# Side-chain changes in a nanobody modelled against BolA

The target is the BolA protein from the Candida/Lodderomyces clade: MFRRCIKSMSTSVSTKGPIETSIANKLTTNFKPTFLEVRNDSHKHAGHHGLRGATNTTESHFFVKMQSEAFNGLNLPSRHRLVYGALDDEFKNHGLHALQMKLKGTNETMN

The starting nanobody, numbered sequentially rather than by an antibody scheme: DVQLVESGGGLVQPGGSLRLSCAASESILGFGFMAWYRQGPGEQRELVAVISSSGITDYADSVKGRFTISRDNAKNMVYLLMSNLRPEDTAVYYCNRWPGGPWGQGTQVTVSS

Structure prediction before any mutation:
């Protein structure tokens, strides 16, 4: 009696994908942060991707918490603009849809 | 460490223009942001402009519409085109691999009638 071949090598949802890796690398390079947290929040939006043509359903929504000397003296709109600028390729070409951000200078408390 | 050398400063009348240059000793293609800072007499160094590797820019409110930052990654150069200069633009201008350094030695810009 042959056992049914069940081949399931699932990568867990905790495995970092290429977009999360690119975000972390680019933010580190561009801002040299003293603190960086990148969290994939895409699972909070999973139920609405019924579209057959969706190309990014697992790495579309991120949260970033970052502290960097780069933000000292910058207002919040400027900080956001610079982060969007650093991740322009991910937004335009890789299906990054939404980014929530908490961005602090080193002269500010990171609560 | 990369070395940055600023040039193009000088004495200019109000309303005049200058183009500052920053030469890097190695490729800036792998750098993220490059920036210009300035420091007036007795003042702290302040950010003037930044530019990303892809050309995204931001400016201090005091220079918006008058200053333009640009970069030439192939030549390892960063530029600051300053137009409609005012006496309050008088400062030593520094090029910087943003954020935090390294810094150049600076170039003096003096706007005086």
């Amino acid at each position: 009696m042959f056992r049914r071949c069940i081949k399931s090598m699932s990568t867990s949802v905790s495995t970092k994908g290429p977009i999360e890796t690119s975000i972390a690398n680019k933010l580190t390079t561009n801002f040299k942060p003293t603190f960086l947290e990148v969290r994939n929040d895409s699972h909070k939006h999973a139920g609405h991707h019924g579209l057959r043509g969706a190309t990014n359903t697992t790495e579309s929504h991120f949260f970033v918490k970052m502290q960097s000397e780069a933000f000292n003296g910058l207002n919040l709109p400027s900080r956001h603009r610079l982060v969007y600028g650093a991740l322009d390729d991910e937004f335009k070409n890789h299906g990054l849809h939404a980014l929530q951000m908490k961005l602090k200078g080193t002269n500010e408390t990171m609560n | 460490d990369v070395q940055l050398v600023e040039s193009g400063g000088g004495l200019v009348q109000p309303g005049g223009s200058l183009r500052l240059s920053c030469a890097a000793s190695e490729s800036i293609l792998g750098f993220g942001f490059m920036a210009w800072y300035r420091q007036g007499p007795g003042e702290q160094r302040e950010l003037v402009a930044v530019i990303s590797s892809s050309g995204i820019t931001d400016y201090a409110d005091s220079v918006k519409g008058r200053f333009t930052i640009s970069r030439d990654n192939a030549k390892n150069m960063v530029y600051l085109l300053m137009s409609n200069l005012r006496p309050e633009d008088t400062a030593v201008y520094y090029c910087n691999r943003w954020p935090g350094g390294p810094w150049g030695q600076g170039t003096q810009v003096t706007v005086s009638s």

Each effect comes from comparing predicted complexes, so structures and outcomes alike are computed, not measured.

## Step 1: Pro99Gly

The Pro99Gly variant's predicted affinity for the target decreases. In the starting design, Pro99 of CDR3 rests against the target's Phe31, Lys32 and Ala70. With glycine there, the nanobody cannot be placed reliably on the target. Proline offers a nonpolar ring and restricts the backbone, and glycine gives up both, so lost packing and a looser loop are each plausible causes. The starting design remains the incumbent, the best so far.

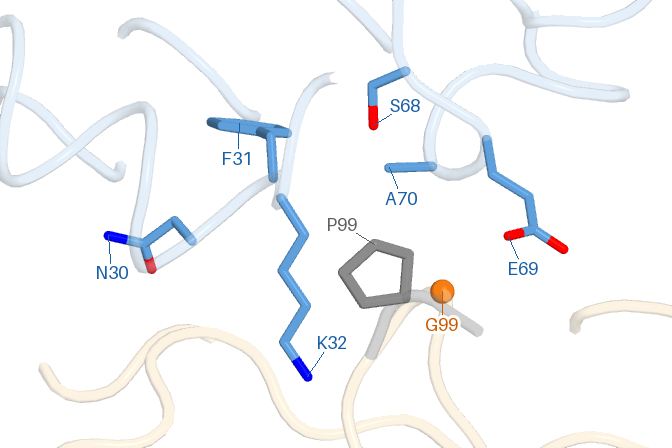
Pro99Gly laid onto the earlier pose near the target's Phe31, Lys32 and Ala70, with the old side chain gray, the new one orange and target residues blue. Each close-up shows one of several predicted models, with close polar atoms joined by dashes; the description keeps to bonds found in a majority of the models.

## Step 2: Gly32Leu

Introduced into this binder, Gly32Leu is a predicted setback for binding. Gly32 sits in CDR1 and only grazes Asn30 on a target helix. A leucine might seem able to enlarge that contact, but the variant has no dependable docking position. There may be little room for a side chain, or the loop may need a backbone shape that glycine adopts easily. The incumbent stays.

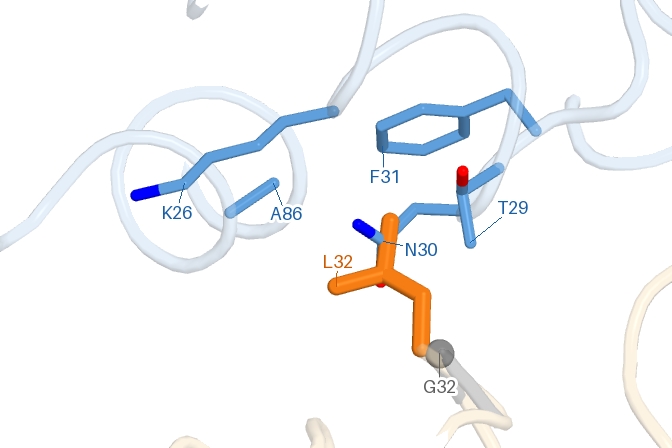
Gly32Leu laid onto the earlier pose, near the target's Lys26, Thr29 and Asn30.

## Step 3: Gly30Asn

Gly30Asn comes out as affinity-neutral in the prediction. This CDR1 glycine brushes the target's Thr29, while the asparagine replacing it finds no consistent partner. Elsewhere, the binder's framework residue Leu47 loses contact with the target's Leu74, at no evident net cost. Binder position 30 seems peripheral enough to accept a polar side chain without gaining from it, and the change is not carried forward.

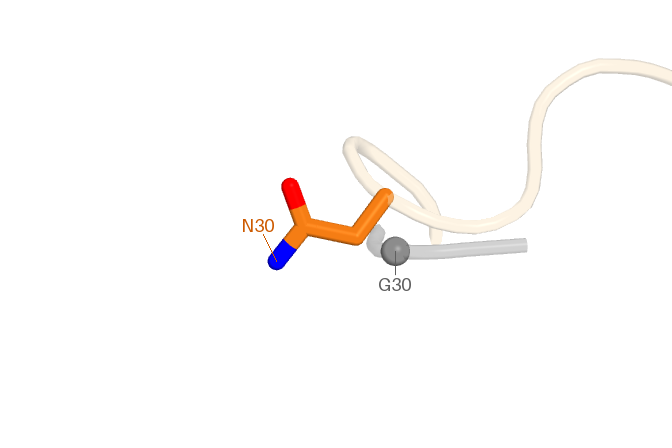
Gly30Asn, with no target residue close enough to be drawn.

## Step 4: Gly32Leu and Trp98Leu

Pairing Gly32Leu with Trp98Leu is computed to be unfavorable for binding the target. Trp98 in CDR3 spreads across a hydrophobic patch made of the target's Phe31, Ala70, Leu74 and Leu82, while the binder's Gly32 lies at the edge of the target's Asn30. With leucine at both positions, the binding arrangement becomes uncertain. Gly32Leu already does that alone, so this step says little about Trp98Leu. Neither change is kept.

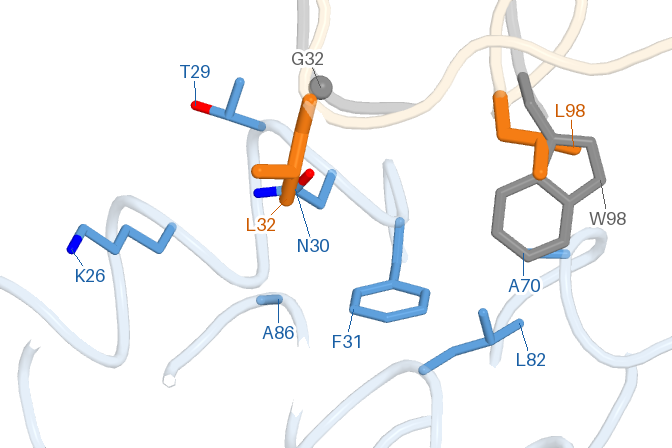
Gly32Leu and Trp98Leu laid onto the earlier pose, near the target's Asn30, Phe31, Ala70 and Leu82.

## Step 5: Gly32Ala

Modelled affinity drops for the Gly32Ala variant. Alanine adds only a methyl group where glycine skims the target's Asn30, yet that is enough to leave the complex poorly defined. Leucine's bulk therefore cannot be the whole explanation at this position. Either the space is very tight or the backbone needs glycine's freedom. The incumbent is unchanged.

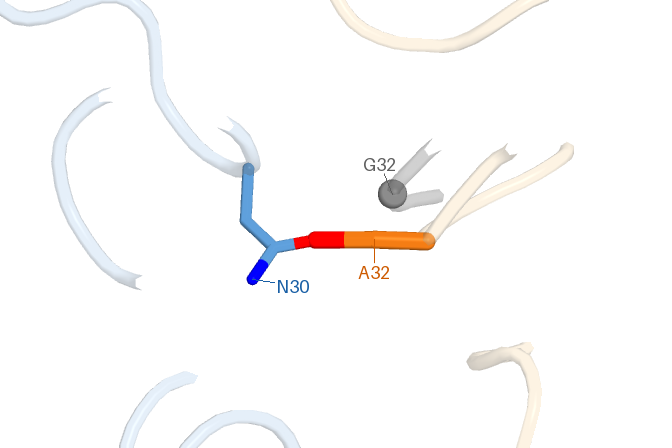
Gly32Ala beside the target's Asn30.

## Step 6: Gly32Asn

In this binder, Gly32Asn is expected to set binding back. Asparagine could in principle turn glycine's faint contact with the target's Asn30 into a hydrogen bond, and it tolerates some backbone angles typical of glycine. Even so, no trustworthy pose emerges. Small, large and polar replacements all fare worse, which suggests that the absence of a side chain is what matters. Gly32 stays.

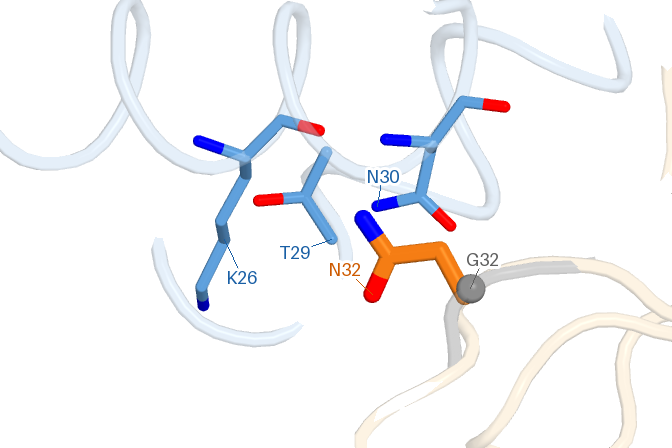
Gly32Asn laid onto the earlier pose, near the target's Lys26, Thr29 and Asn30.

## Step 7: Gly32Leu and Pro99Gly

Together, Gly32Leu and Pro99Gly are predicted to be affinity-reducing. The pair puts a side chain where CDR1 passes the target's Asn30 and removes the proline ring from the target's Phe31, Lys32 and Ala70. As with each change separately, the nanobody's placement is unreliable. Neither compensates for the other, and the starting design is still the incumbent.

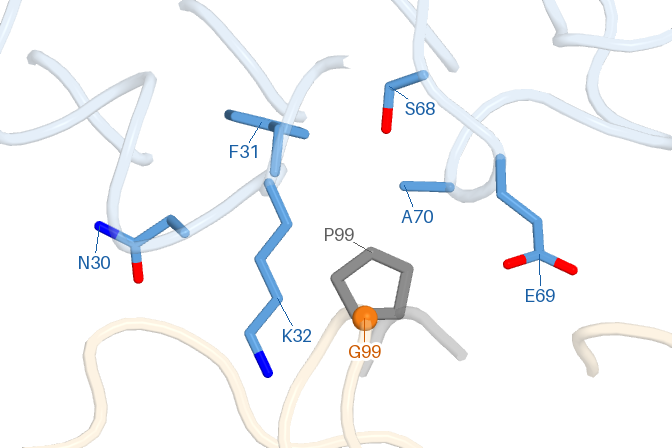
The Pro99Gly change of this pair, near the target's Phe31, Lys32 and Ala70.

## Step 8: Trp98Leu and Pro99Gly

For binding to the target, Trp98Leu with Pro99Gly is modelled as favorable. The local contacts actually shrink. Leu98 keeps only the target's Ala70 from the patch that tryptophan covered, and Gly99 leaves proline's partners to lie lightly against the target's Glu69 and Asn72.

The nanobody also shifts its pose. Ser52 and Ser54 of CDR2 now hydrogen-bond to the target's Asn30, and Arg97 of CDR3, previously near the like-charged target Lys32, forms a salt bridge with the target's Glu69. In exchange, the binder's Leu47 and Val50 come off the target's Leu74 and Leu82, respectively, and its Asp58 loses a hydrogen bond to the target's Ser78.

Pro99Gly alone was worse, so its effect depends on its neighbor. A smaller residue at 98 next to a flexible 99 may let the nanobody settle where these polar contacts are possible. Trp98Leu has not been tried alone, so the gain belongs to the pair, and this variant becomes the incumbent.

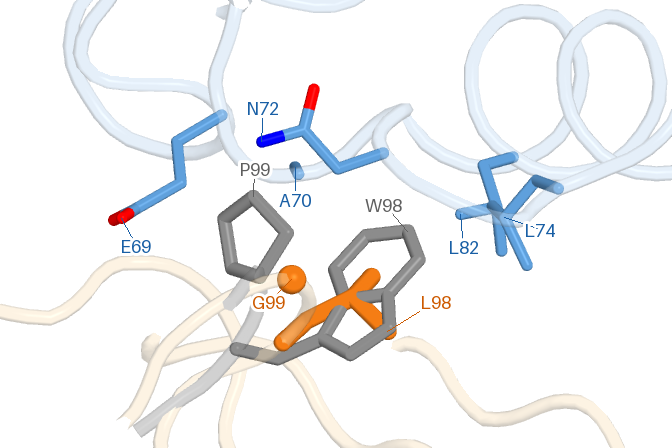
Trp98Leu and Pro99Gly, with the old binder laid onto the new pose, near the target's Glu69, Ala70, Asn72, Leu74 and Leu82.

## Step 9: Ile56Asp

Predicted affinity falls sharply with Ile56Asp. In the incumbent, Ile56 of CDR2 lies against Gly85 and Ala86 on a target helix. With aspartate, there is no convincing docked arrangement. Such small residues leave a flat surface that suits a nonpolar side chain, whereas a carboxylate would have to shed water with no positive partner in return. The target's nearby Asp88 could add repulsion. Ile56 is retained.

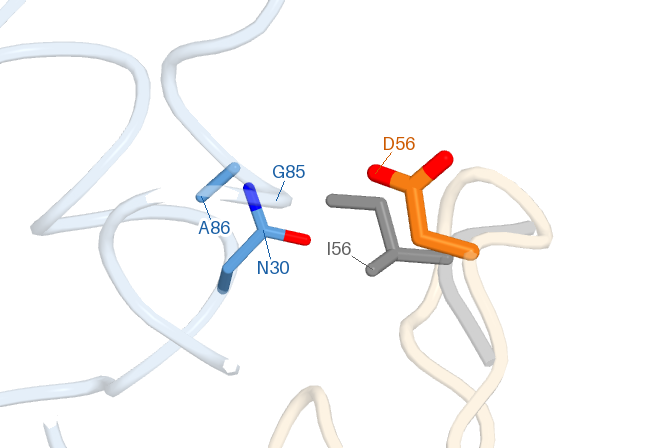
Ile56Asp laid onto the earlier pose, near the target's Asn30, Gly85 and Ala86.

## Step 10: Ser53Arg

Introducing Ser53Arg is a large setback for computed binding. Ser53 of CDR2 makes only glancing contact with the target's Thr29 and Asn30, and the arginine variant cannot be positioned with any certainty. Such light contacts do not explain so large a loss. One possibility is that the long, charged side chain disturbs the flanking Ser52 and Ser54, which both bond to the target's Asn30. The incumbent stands.

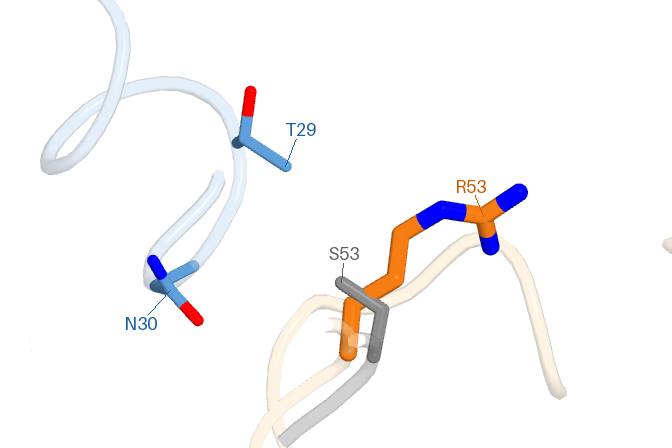
Ser53Arg near the target's Thr29 and Asn30.

## Step 11: Ile56Ser

The prediction marks Ile56Ser as affinity-reducing. Serine still reaches the target's Gly85 but no longer covers Ala86. The pose moves, and the binder's Ser52 and Ser54 lose their hydrogen bonds to the target's Asn30. The loss is milder than with aspartate, consistent with a cost for removing hydrophobic bulk and a further cost for adding negative charge. The change is dropped.

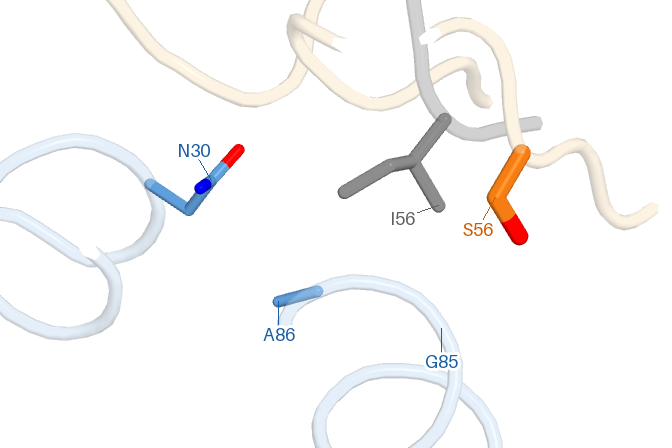
Ile56Ser near the target's Asn30, Gly85 and Ala86.

## Step 12: Gly99Ala

Gly99Ala has a favorable predicted effect on binding to the target. Where glycine only skirted the target's Glu69 and Asn72, alanine nestles against its Phe31 and Lys32, recovering part of the surface that proline originally occupied.

The pose shifts again. The binder's Phe33, in CDR1, gains a backbone hydrogen bond to the target's Asn30 and settles onto Gly85 and Ala86, while leaving the target's Phe31. The hydrogen bonds from the binder's Ser52 and Ser54 disappear, so they are evidently not essential. The methyl group probably supplies packing and steadies CDR3, although the rearrangement makes its direct contribution hard to separate. The new incumbent carries Leu98 and Ala99.

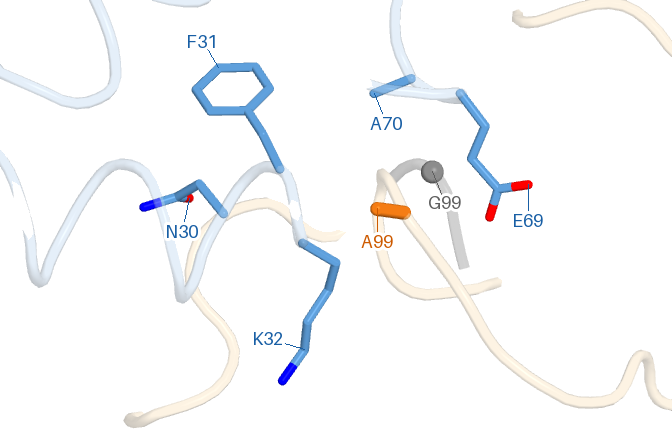
Gly99Ala, with the old binder laid onto the new pose, near the target's Phe31, Lys32, Glu69 and Ala70.

## Step 13: Arg97Asn and Leu98Ile

The Arg97Asn and Leu98Ile variant's expected affinity decreases greatly. In the current pose, Arg97 hydrogen-bonds to the backbone of the target's Thr29, despite sitting near the positive Lys32. Leu98 fits against the target's Phe31, Ala70 and Leu82. The double variant has no well-supported pose. Asparagine removes the like charge but may be too short to reach Thr29, and isoleucine branches closer to the backbone and may fit the patch poorly. Either or both could be responsible, and neither is kept.

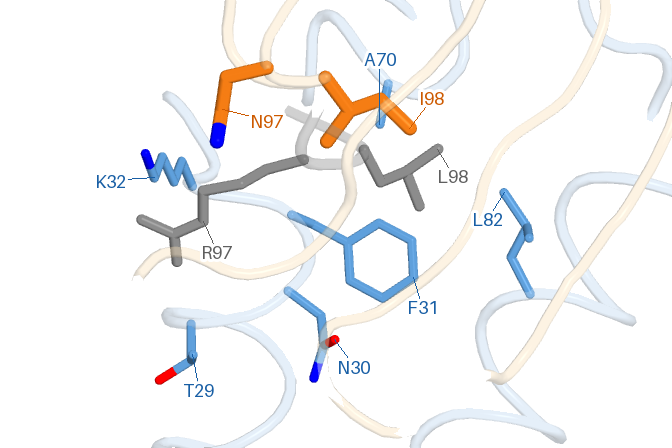
Arg97Asn and Leu98Ile near the target's Thr29, Phe31, Lys32, Ala70 and Leu82.

## Step 14: Phe31Val and Asp58Arg

Placed in this binder, Phe31Val and Asp58Arg are a major setback for modelled binding. The binder's Phe31, in CDR1, only just meets the target's Thr29 and Asn30. Asp58 of CDR2 lies against the target's Arg81 and forms a salt bridge with it. After both changes, the docking is unresolved. Replacing an attractive charge pair with two arginines is the more obvious suspect, but the binder's Phe31 could also support the shape of CDR1, and nothing here separates the two. The incumbent stays.

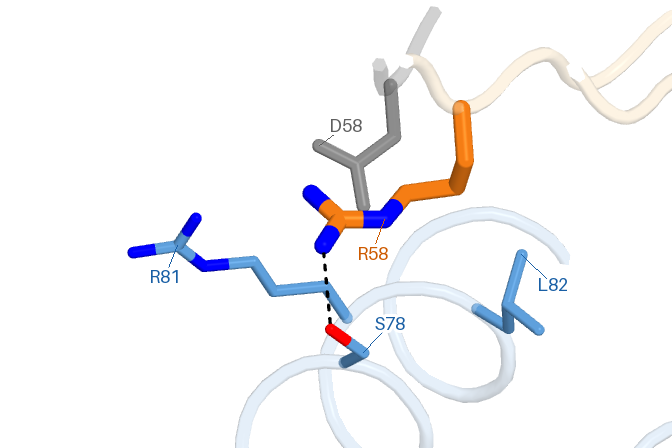
The Asp58Arg change of this pair, near the target's Ser78, Arg81 and Leu82.

## Step 15: Phe33Tyr and Ile56Ala

Phe33Tyr with Ile56Ala is computed to be about affinity-neutral. Tyr33 preserves phenylalanine's backbone hydrogen bond to the target's Asn30 and its packing against Asn30, Leu82, Gly85 and Ala86. It also adds hydrogen bonding to the backbone of Leu82 and Ala86. Meanwhile, Ile56 had been resting on the target's Gly85 and Asp88, and alanine makes no lasting contact there. A gain at one site may be cancelling a loss at the other. The pair is not carried forward.

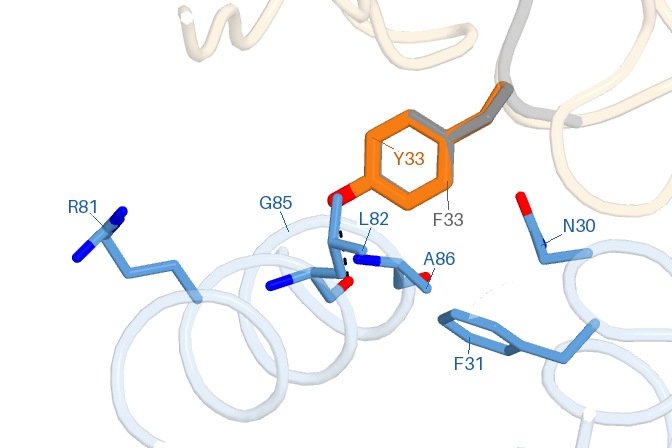
The Phe33Tyr change of this pair, near the target's Asn30, Leu82, Gly85 and Ala86.

## Step 16: Phe33Tyr

On its own, Phe33Tyr is predicted to be favorable for binding the target. The ring keeps its place against the target's Asn30, Leu82, Gly85 and Ala86, and the backbone bond to Asn30 persists. Hydrogen bonding to the backbone of Leu82 and Ala86 appears again, most likely through the added hydroxyl, so tyrosine gains a polar anchor without sacrificing packing. This variant differs from the previous one only in keeping Ile56, which indicates that Ile56Ala was offsetting the benefit. It becomes the incumbent.

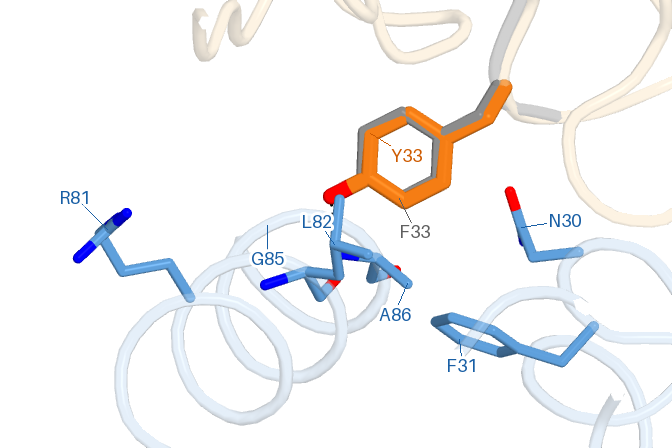
Phe33Tyr near the target's Asn30, Leu82, Gly85 and Ala86.

## What this target wants from a binder

The best design overall carries Phe33Tyr, Trp98Leu and Pro99Ala. Its predicted binding is far better than that of the starting nanobody, and its interface is modelled with confidence.

Its sequence is: DVQLVESGGGLVQPGGSLRLSCAASESILGFGYMAWYRQGPGEQRELVAVISSSGITDYADSVKGRFTISRDNAKNMVYLLMSNLRPEDTAVYYCNRLAGGPWGQGTQVTVSS

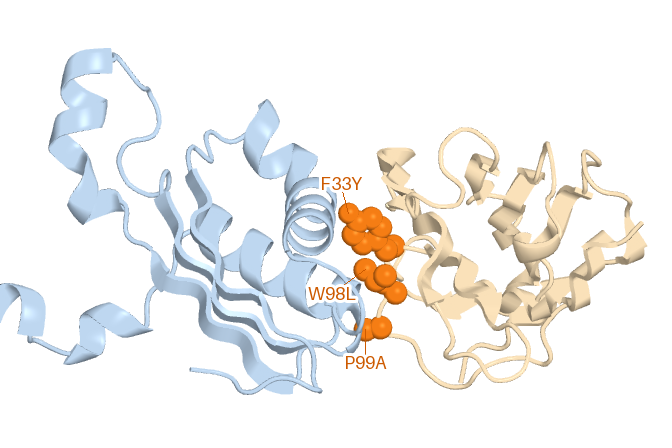
The whole final complex, with the target pale blue, the binder pale orange and the side chains that differ from the start shown as orange spheres.

The predictions favor nonpolar coverage of a largely helical surface, secured by polar contacts. At binder position 33, they prefer tyrosine, whose ring lies against the target's Asn30, Leu82, Gly85 and Ala86 and whose hydroxyl can reach the helix backbone. In CDR3, they favor leucine at 98 against the target's Phe31, Ala70 and Leu82, together with alanine at 99 against its Phe31 and Lys32. Position 56 does best with a sizeable hydrophobic side chain, here isoleucine, over the target's Gly85.

The binder's Asp58 pairs with the target's Arg81, and its Arg97 reaches the backbone of the target's Thr29. Both look worth keeping, though each was replaced only alongside another change. The binder's Leu47 and Val50, never varied, add packing against the target's Leu74 and Leu82.

The predictions argue against replacing the binder's Gly32, placing arginine at 53, or putting a small or acidic residue at 56. They also disfavor glycine at 99 next to Trp98, although it is accepted next to Leu98, so those neighboring positions are best judged together.